Student: The target is a STAS/SEC14 domain-containing protein from a Caldilineaceae bacterium, possibly just one domain of it: MTVIEVSAQIAVPDLLAAMEKLPTNELDELLQEARALQIRRKEEAELLSLIHWQLPPIQATRLKNLSQKQEEERITEEERRELLELTDMVEQADVERAEALWTLAQQRQLPLRDLLRQLNLERHLG

The starting binder is a nanobody: QVQLVESGGGLVQPGRSLRLSCAASGYISILNLMAWYRQAPGKQRELVASILRVRYTEYADSVKGRFTISRDNGKNTVYLQMNSLKPEDTAVYYCNVDVDDYWGQGTQVTVSS

This is the structural model for those sequences.
Amino acid sequence: MTVIEVSAQIAVPDLLAAMEKLPTNELDELLQEARALQIRRKEEAELLSLIHWQLPPIQATRLKNLSQKQEEERITEEERRELLELTDMVEQADVERAEALWTLAQQRQLPLRDLLRQLNLERHLG
Amino acid sequence: QVQLVESGGGLVQPGRSLRLSCAASGYISILNLMAWYRQAPGKQRELVASILRVRYTEYADSVKGRFTISRDNGKNTVYLQMNSLKPEDTAVYYCNVDVDDYWGQGTQVTVSS
């Protein structure tokens, strides 16, 4: 297929209207790519904040407790929904951490493993 | 704490393919970085390919276009698809998690007529 590139101006409201017509999975993919673009614009300090983010201690304890209840088959339906919300938060943070690491590696012009050594992230506490 | 089990090595003729697998068990760090290295006799161990989560990959120049690293969704298993194998690919291949922290025992790949 031949592709011809044409310059055009699109108002934000028209772009949003088009996005509303997307199937859910395509909209989710678009939003994920848009988030990646936002992260690529961030300064080093913000990228480091994303890289080092951790679930707040209260929520981390709750996540651990709910996970145990699920393993023991004693979780309620409301608790299952809460567990999904917490695991979704962690998964999103992991995706953003990976994008931030990749972005910082590009900004510093380093292979990813060299960046991880600089950040001391290759080591396992033990 | 982390256990790595490699498989898929063997003896093959040049031009053929092999697929290596590495299953990791135990806790994987927040980095979630898995990699394949190789070491030929008398040489230093070298990076072949790495993958961060399921998306960001890096390859040694000598294998680009021939090797593909991939990862099971939701599993801690990484694969190395090795196509168009050459005698110089002969080495022990090692799985690695979290850059220099955890290593498997290695699997031998031999490419010979």
């Amino acid at each position: 297929m031949t592709v011809i590139e044409v310059s055009a101006q699109i108002a934000v409201p028209d772009l949003l209207a088009a996005m509303e017509k997307l199937p859910t999975n395509e909209l989710d993919e678009l939003l994920q790519e848009a988030r990646a673009l936002q992260i690529r614009r961030k300064e080093e300090a913000e990228l480091l904040s994303l890289i080092h983010w951790q679930l707040p201690p209260i929520q981390a304890t709750r996540l651990k407790n709910l996970s145990q209840k699920q393993e023991e088959e004693r979780i309620t339906e409301e608790e299952r929904r809460e567990l999904l919300e917490l695991t979704d938060m962690v998964e999103q943070a992991d995706v953003e951490r990976a994008e931030a690491l990749w972005t910082l590696a590009q900004q510093r012009q380093l292979p990813l493993r060299d960046l991880l050594r600089q950040l001391n992230l290759e080591r396992h506490l033990g | 704490q982390v256990q790595l089990v490699e498989s898929g090595g063997g003896l093959v003729q040049p031009g053929r393919s092999l697929r290596l697998s590495c299953a990791a068990s135990g806790y994987i760090s927040i980095l979630n970085l898995m990699a394949w290295y190789r070491q030929a006799p008398g040489k230093q161990r070298e990076l072949v390919a790495s993958i961060l989560r399921v998306r960001y990959t890096e390859y040694a120049d000598s294998v680009k276009g021939r090797f593909t690293i991939s990862r099971d969704n939701g599993k801690n298993t990484v694969y190395l698809q090795m196509n168009s194998l050459k005698p110089e690919d002969t080495a022990v291949y090692y799985c690695n998690v979290d850059v220099d922290d955890y290593w498997g025992q290695g699997t031998q790949v031999t490419v010979s007529s």

Where do they meet?

Tutor: Toward the target's C-terminus, on helices and adjoining loops where hydrophobic A98, L101, W102 and L112 lie among charged residues such as D94, R113 and R117. Numbering is sequential along each chain, not an antibody scheme. All structures and binding effects here come from computation, not measurement.

Student: The first round is L31A+L52K+R55F. The binder's L31 touches target L121, L52 rests on target A98, L101 and L112, and R55 forms a salt bridge with target E33. What happens?

Tutor: Computed binding goes down sharply, with no reliable placement for the binder. Putting lysine's charge on a hydrophobic patch is a plausible cause, but the three substitutions can't be separated.

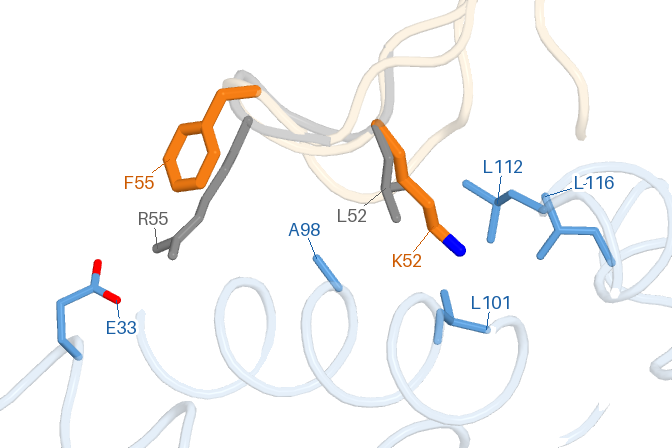
R55F and L52K, laid onto the earlier pose near target E33, A98, L101 and L112, with old side chains gray, new ones orange and target residues blue. The close-ups each come from a single predicted structure, whose polar contacts are dashed; the text follows the consensus of the predictions, so the two can differ.

Student: What about T57P in CDR2, where the threonine only grazes target W102?

Tutor: Computed binding goes down, and the binder's position is uncertain. Proline restricts the backbone, which may matter here, but the contacts offer no explanation.

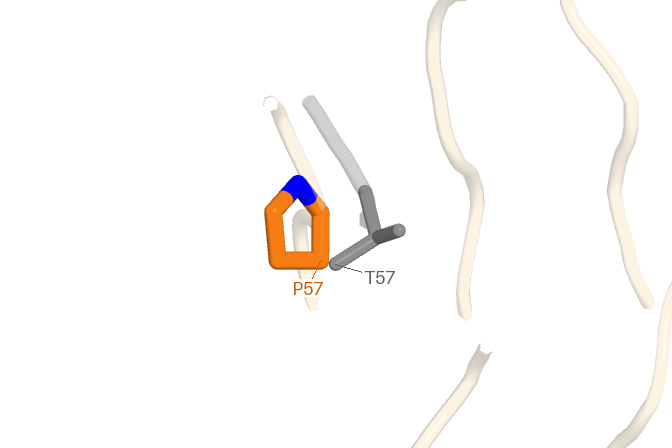
T57P, with no target residue close enough to draw.

Student: And V54G? That CDR2 valine has no consistent contact with the target.

Tutor: Computed binding holds about level. Glycine makes no steady contact either. The binder shifts, losing the salt bridges from its R55 and D100 and the hydrogen bond from its Y56, so those may be dispensable in this setting. The starting sequence remains the best design so far.

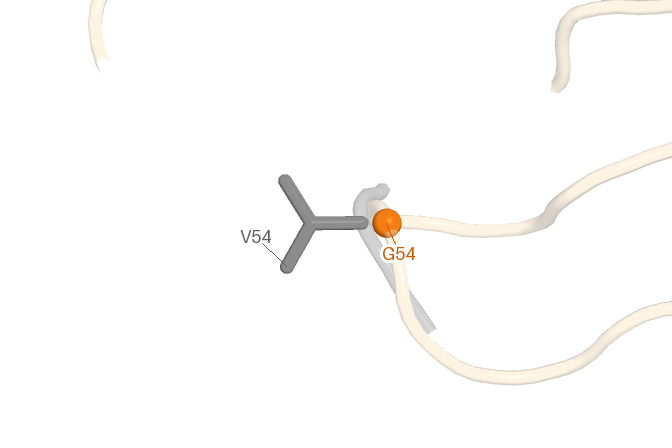
V54G, with no target residue near enough to show.

Student: In CDR3, D98 just brushes target E122. How does D98F fare?

Tutor: There is little change in computed binding, so it isn't kept. Phenylalanine lies against target R113, L116, R117 and E122, yet the added contact brings no predicted benefit.

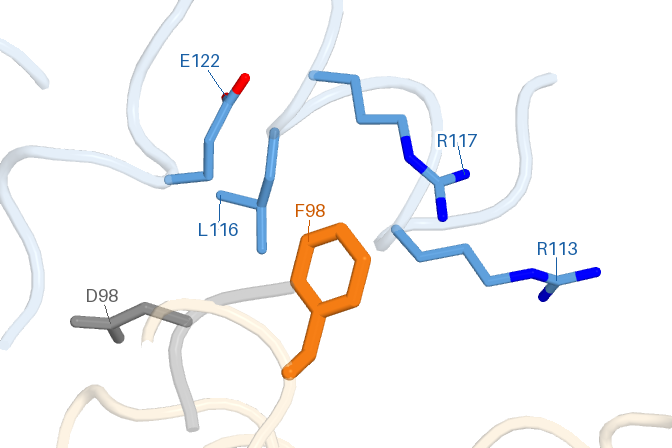
D98F beside target R113, L116, R117 and E122.

Student: R55K keeps the positive charge at the position paired with target E33. What does it do?

Tutor: Computed binding goes up, making this the best design so far. Lysine has no lasting target contact. The binder's framework L47 now meets target R113, while its Y56 loses the hydrogen bond to target E99 and its V99 leaves target E122. The reason for the gain is unclear, but the E33 salt bridge appears unnecessary.

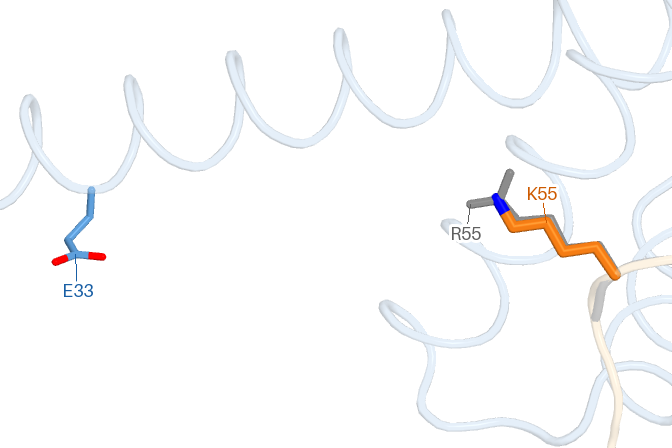
R55K with target E33.

Student: Then R53S. This CDR2 arginine forms a salt bridge with target E91 and lies along D94, V95 and A98.

Tutor: Up goes computed binding, and R53S joins R55K in the best design so far. Serine only skims target A98, but in CDR1, I30 now reaches target V95 and L31 reaches target D94 and A98. Removing the long side chain probably lets CDR1 settle against the helix.

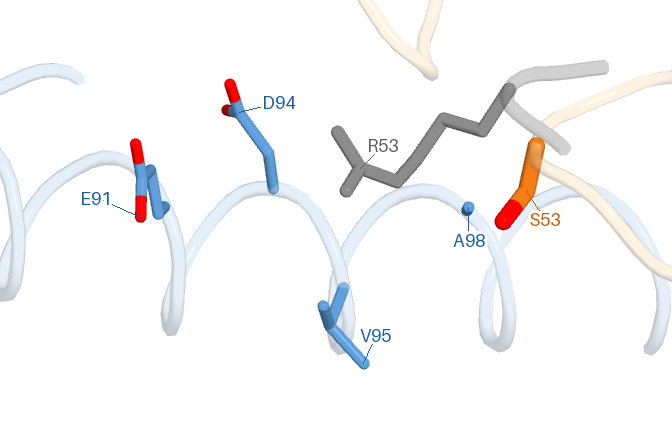
R53S near target E91, D94, V95 and A98.

Student: What does I30N do, given that the isoleucine sits on target D94 and V95?

Tutor: It sends computed binding far down, leaving no dependable pose. Asparagine is similar in size but polar, which suggests that covering V95 takes a hydrophobic side chain.

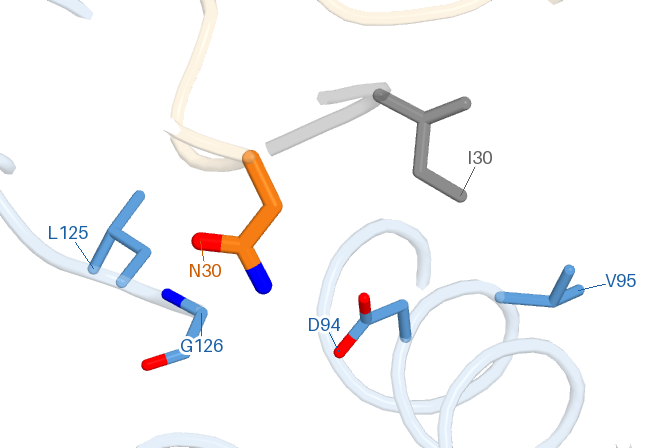
I30N, laid onto the earlier pose near target D94 and V95.

Student: And L52V, at the leucine spanning target A98, L101 and L112?

Tutor: Computed binding goes down steeply. Valine keeps only L112. The binder's Y37 gains a hydrogen bond and packing with target R113, while its V99 loses target L116. Valine is hydrophobic too, so the likely problem is its shorter reach across the patch.

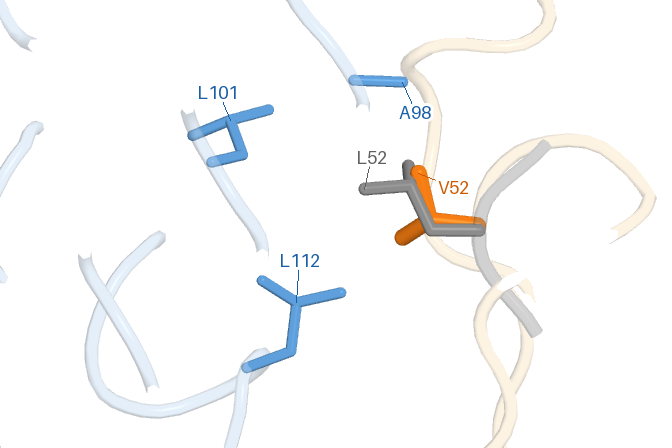
L52V facing target A98, L101 and L112.

Student: Next is L31S+E58D+V99Y. L31 contacts target D94, R97 and A98. E58 lies against target W102, P111 and L112, hydrogen bonding to the L112 backbone. V99 touches target R113, L116, R117 and E122.

Tutor: Computed binding goes a long way down, and the binder moves. S31 keeps those neighbors and adds hydrogen bonds to target R97, as S29 does to target D94. But D58 scarcely reaches P111, Y99 retains only L116 and R117, and the binder's D100 loses its salt bridge to R117. Aspartate may be too short to replace glutamate, though no substitution can be blamed alone.

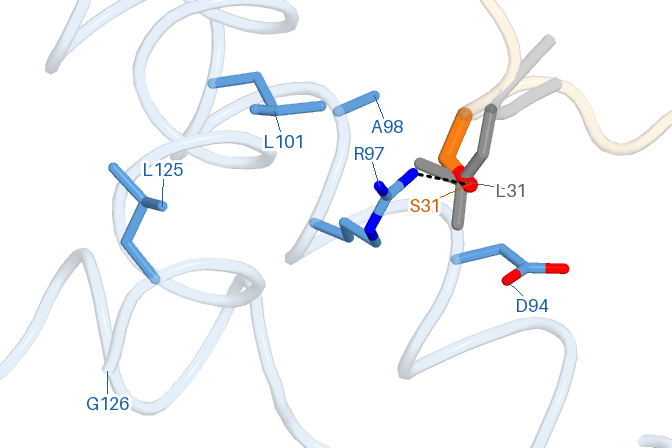
L31S near target D94, R97 and A98.

Student: How about N32S+T57P+D98G? N32 lightly touches target R123, T57 grazes target W102, and D98 now rests on R123.

Tutor: Computed binding goes up, and all three enter the best design so far. S32 hydrogen bonds to target H124 and the L125 backbone. P57 still grazes W102, and G98 brushes target E122, R123 and H124. The binder's I28 and Y102 also meet H124, and its S29 meets L125. Smaller residues at 32 and 98 may make room for the target's tail, but the credit can't be divided. T57P alone lowered computed binding earlier, so it is either offset here or acts differently in this setting.

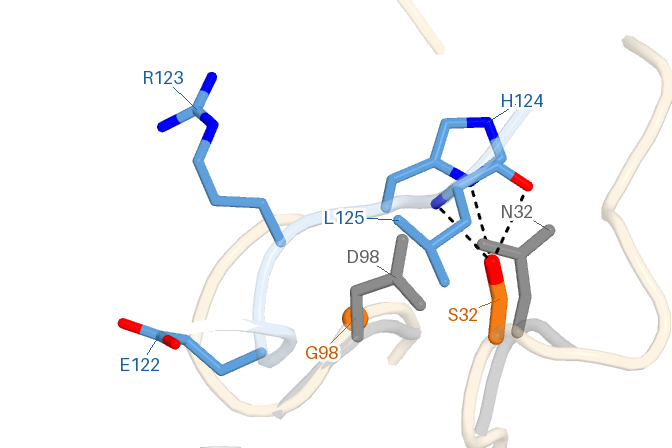
D98G and N32S beside target E122, R123, H124 and L125.

Student: Y56 in CDR2 lies against target A98, E99 and W102. What comes of Y56R?

Tutor: Computed binding goes down heavily, and no convincing pose emerges. Arginine could in principle pair with E99, but that apparently doesn't replace a ring against A98 and W102.

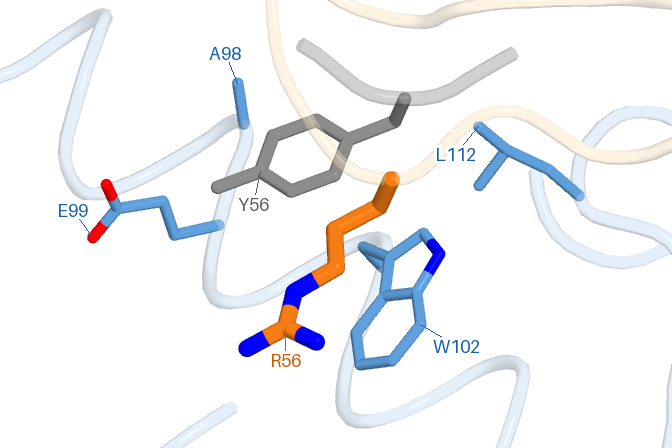
Y56R near target A98, E99 and W102.

Student: And Y56I, putting an aliphatic side chain at those same contacts?

Tutor: Again computed binding goes far down, without a trustworthy placement. Since neither a charged nor a branched hydrophobic replacement serves, tyrosine's broad, flat ring is probably what fits.

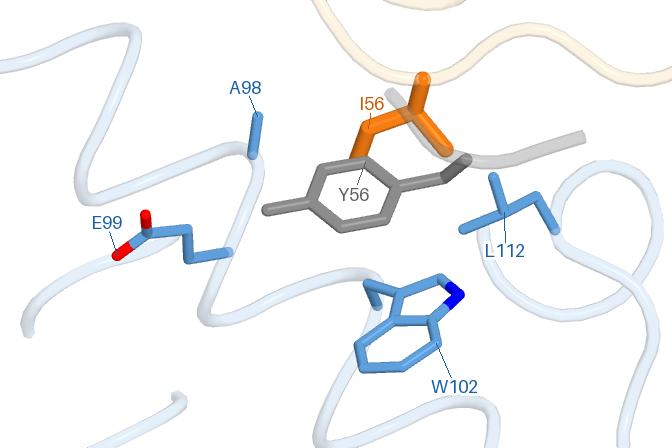
Y56I near target A98, E99 and W102.

Student: What happens with S53M, where serine only skims target A98?

Tutor: Computed binding goes down. Methionine packs against target V95 and A98, but the binder's I30 loses V95, and its I28 and D101 lose their contacts with target H124. Like arginine, methionine is long and seems to crowd CDR1 off the helix.

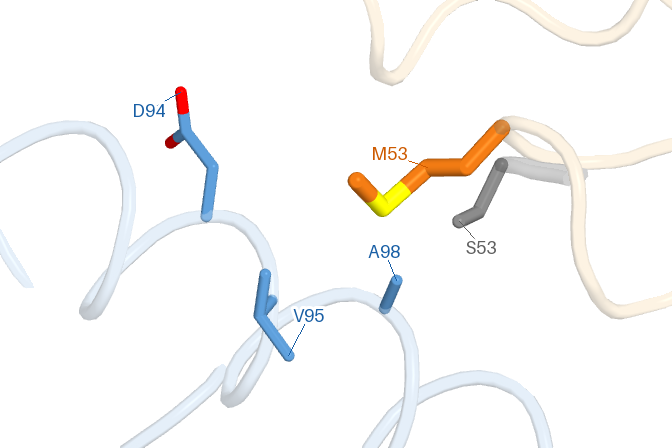
S53M beside target D94, V95 and A98.

Student: Consider Y27L+L31K+V99W. Y27 brushes target H124 and G126, L31 sits among target D94, R97, A98 and L125, and V99 contacts target R113, L116, R117 and E122.

Tutor: Computed binding goes down sharply, and the arrangement of the complex is uncertain. Lysine puts a charge where leucine packed, and tryptophan may be too bulky, but neither idea is tested separately.

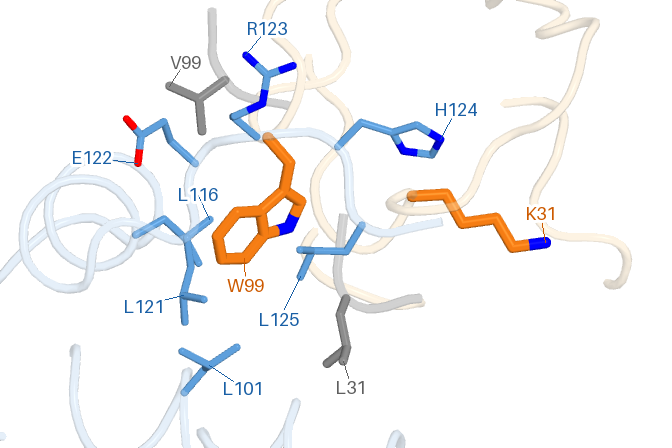
V99W and L31K, laid onto the earlier pose near target L101, L116, E122 and L125.

Student: And L31F+L52N+D101Y? L31 has those same partners, L52 covers target A98, L101 and L112, and D101 hydrogen bonds to the backbone of target H124.

Tutor: The result is a large drop in computed binding, with no settled pose. Polar asparagine on the hydrophobic patch is a reasonable suspect, given how even valine fares at 52. The bulkier residue at 31 and the loss of aspartate at 101 could also contribute.

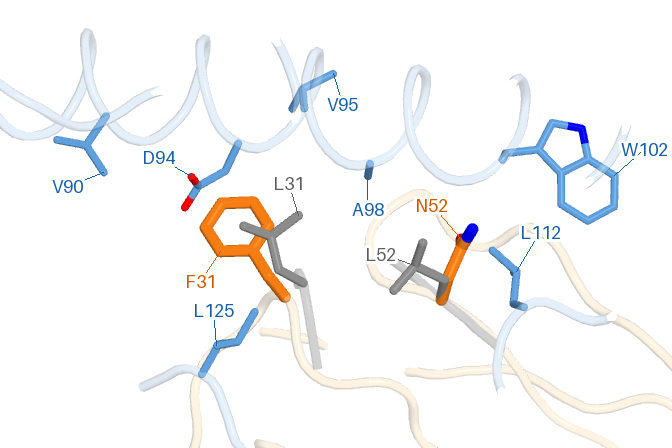
L31F and L52N, laid onto the earlier pose near target D94, A98, L112 and L125.

Student: What of E58V+G98N+V99Q? E58 holds target W102, P111 and L112, including the backbone hydrogen bond. G98 brushes target E122 to H124, and V99 contacts target R113, L116, R117 and E122.

Tutor: Computed binding goes far down. V58 keeps only W102, and its side chain cannot hydrogen bond. N98 rests on E122, which Q99 hardly reaches. The binder shifts, its I28 and S29 leave the target's tail, and its D100 loses the salt bridge to target R117. The loss probably reflects several weakened anchors, with each substitution's share unknown.

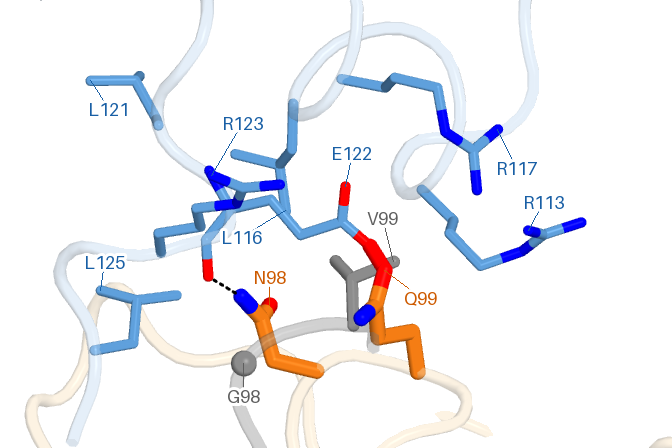
V99Q and G98N near target R113, L116, R117 and E122.

Student: Which design is best overall?

Tutor: The one carrying N32S+R53S+R55K+T57P+D98G. Its computed binding is far above the start's, though the predicted interface is only moderately certain.

Its sequence is: QVQLVESGGGLVQPGRSLRLSCAASGYISILSLMAWYRQAPGKQRELVASILSVKYPEYADSVKGRFTISRDNGKNTVYLQMNSLKPEDTAVYYCNVGVDDYWGQGTQVTVSS

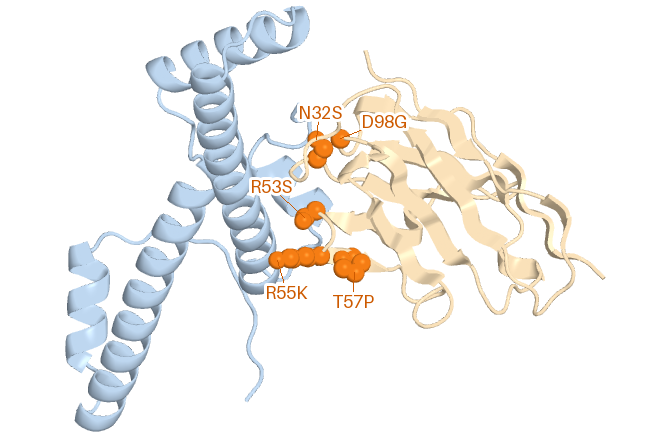
The final complex, with the target pale blue, the binder pale orange and side chains that differ from the start as orange spheres.

Student: So what does this target want from a binder?

Tutor: The predictions favor well-fitted hydrophobic side chains on its helices: leucine at binder position 52 across target A98, L101 and L112, tyrosine at 56 against W102, and isoleucine at 30 on V95. They also favor a small residue at 53, apparently leaving room for CDR1, and lysine over arginine at 55.

With evidence only from combined substitutions, they favor keeping the binder's L31 on the helix, E58 at the target L112 backbone and V99 against target L116, and having S32 and G98 beside the target's tail. The binder's D100 and D101 add modelled polar links to target R117 and H124.

They argue against a shorter or polar residue at 52, a polar one at 30, losing the ring at 56 or adding length at 53. Nor do they support keeping a salt bridge or adding contacts for its own sake, since computed binding goes up here with both R53 and R55 replaced.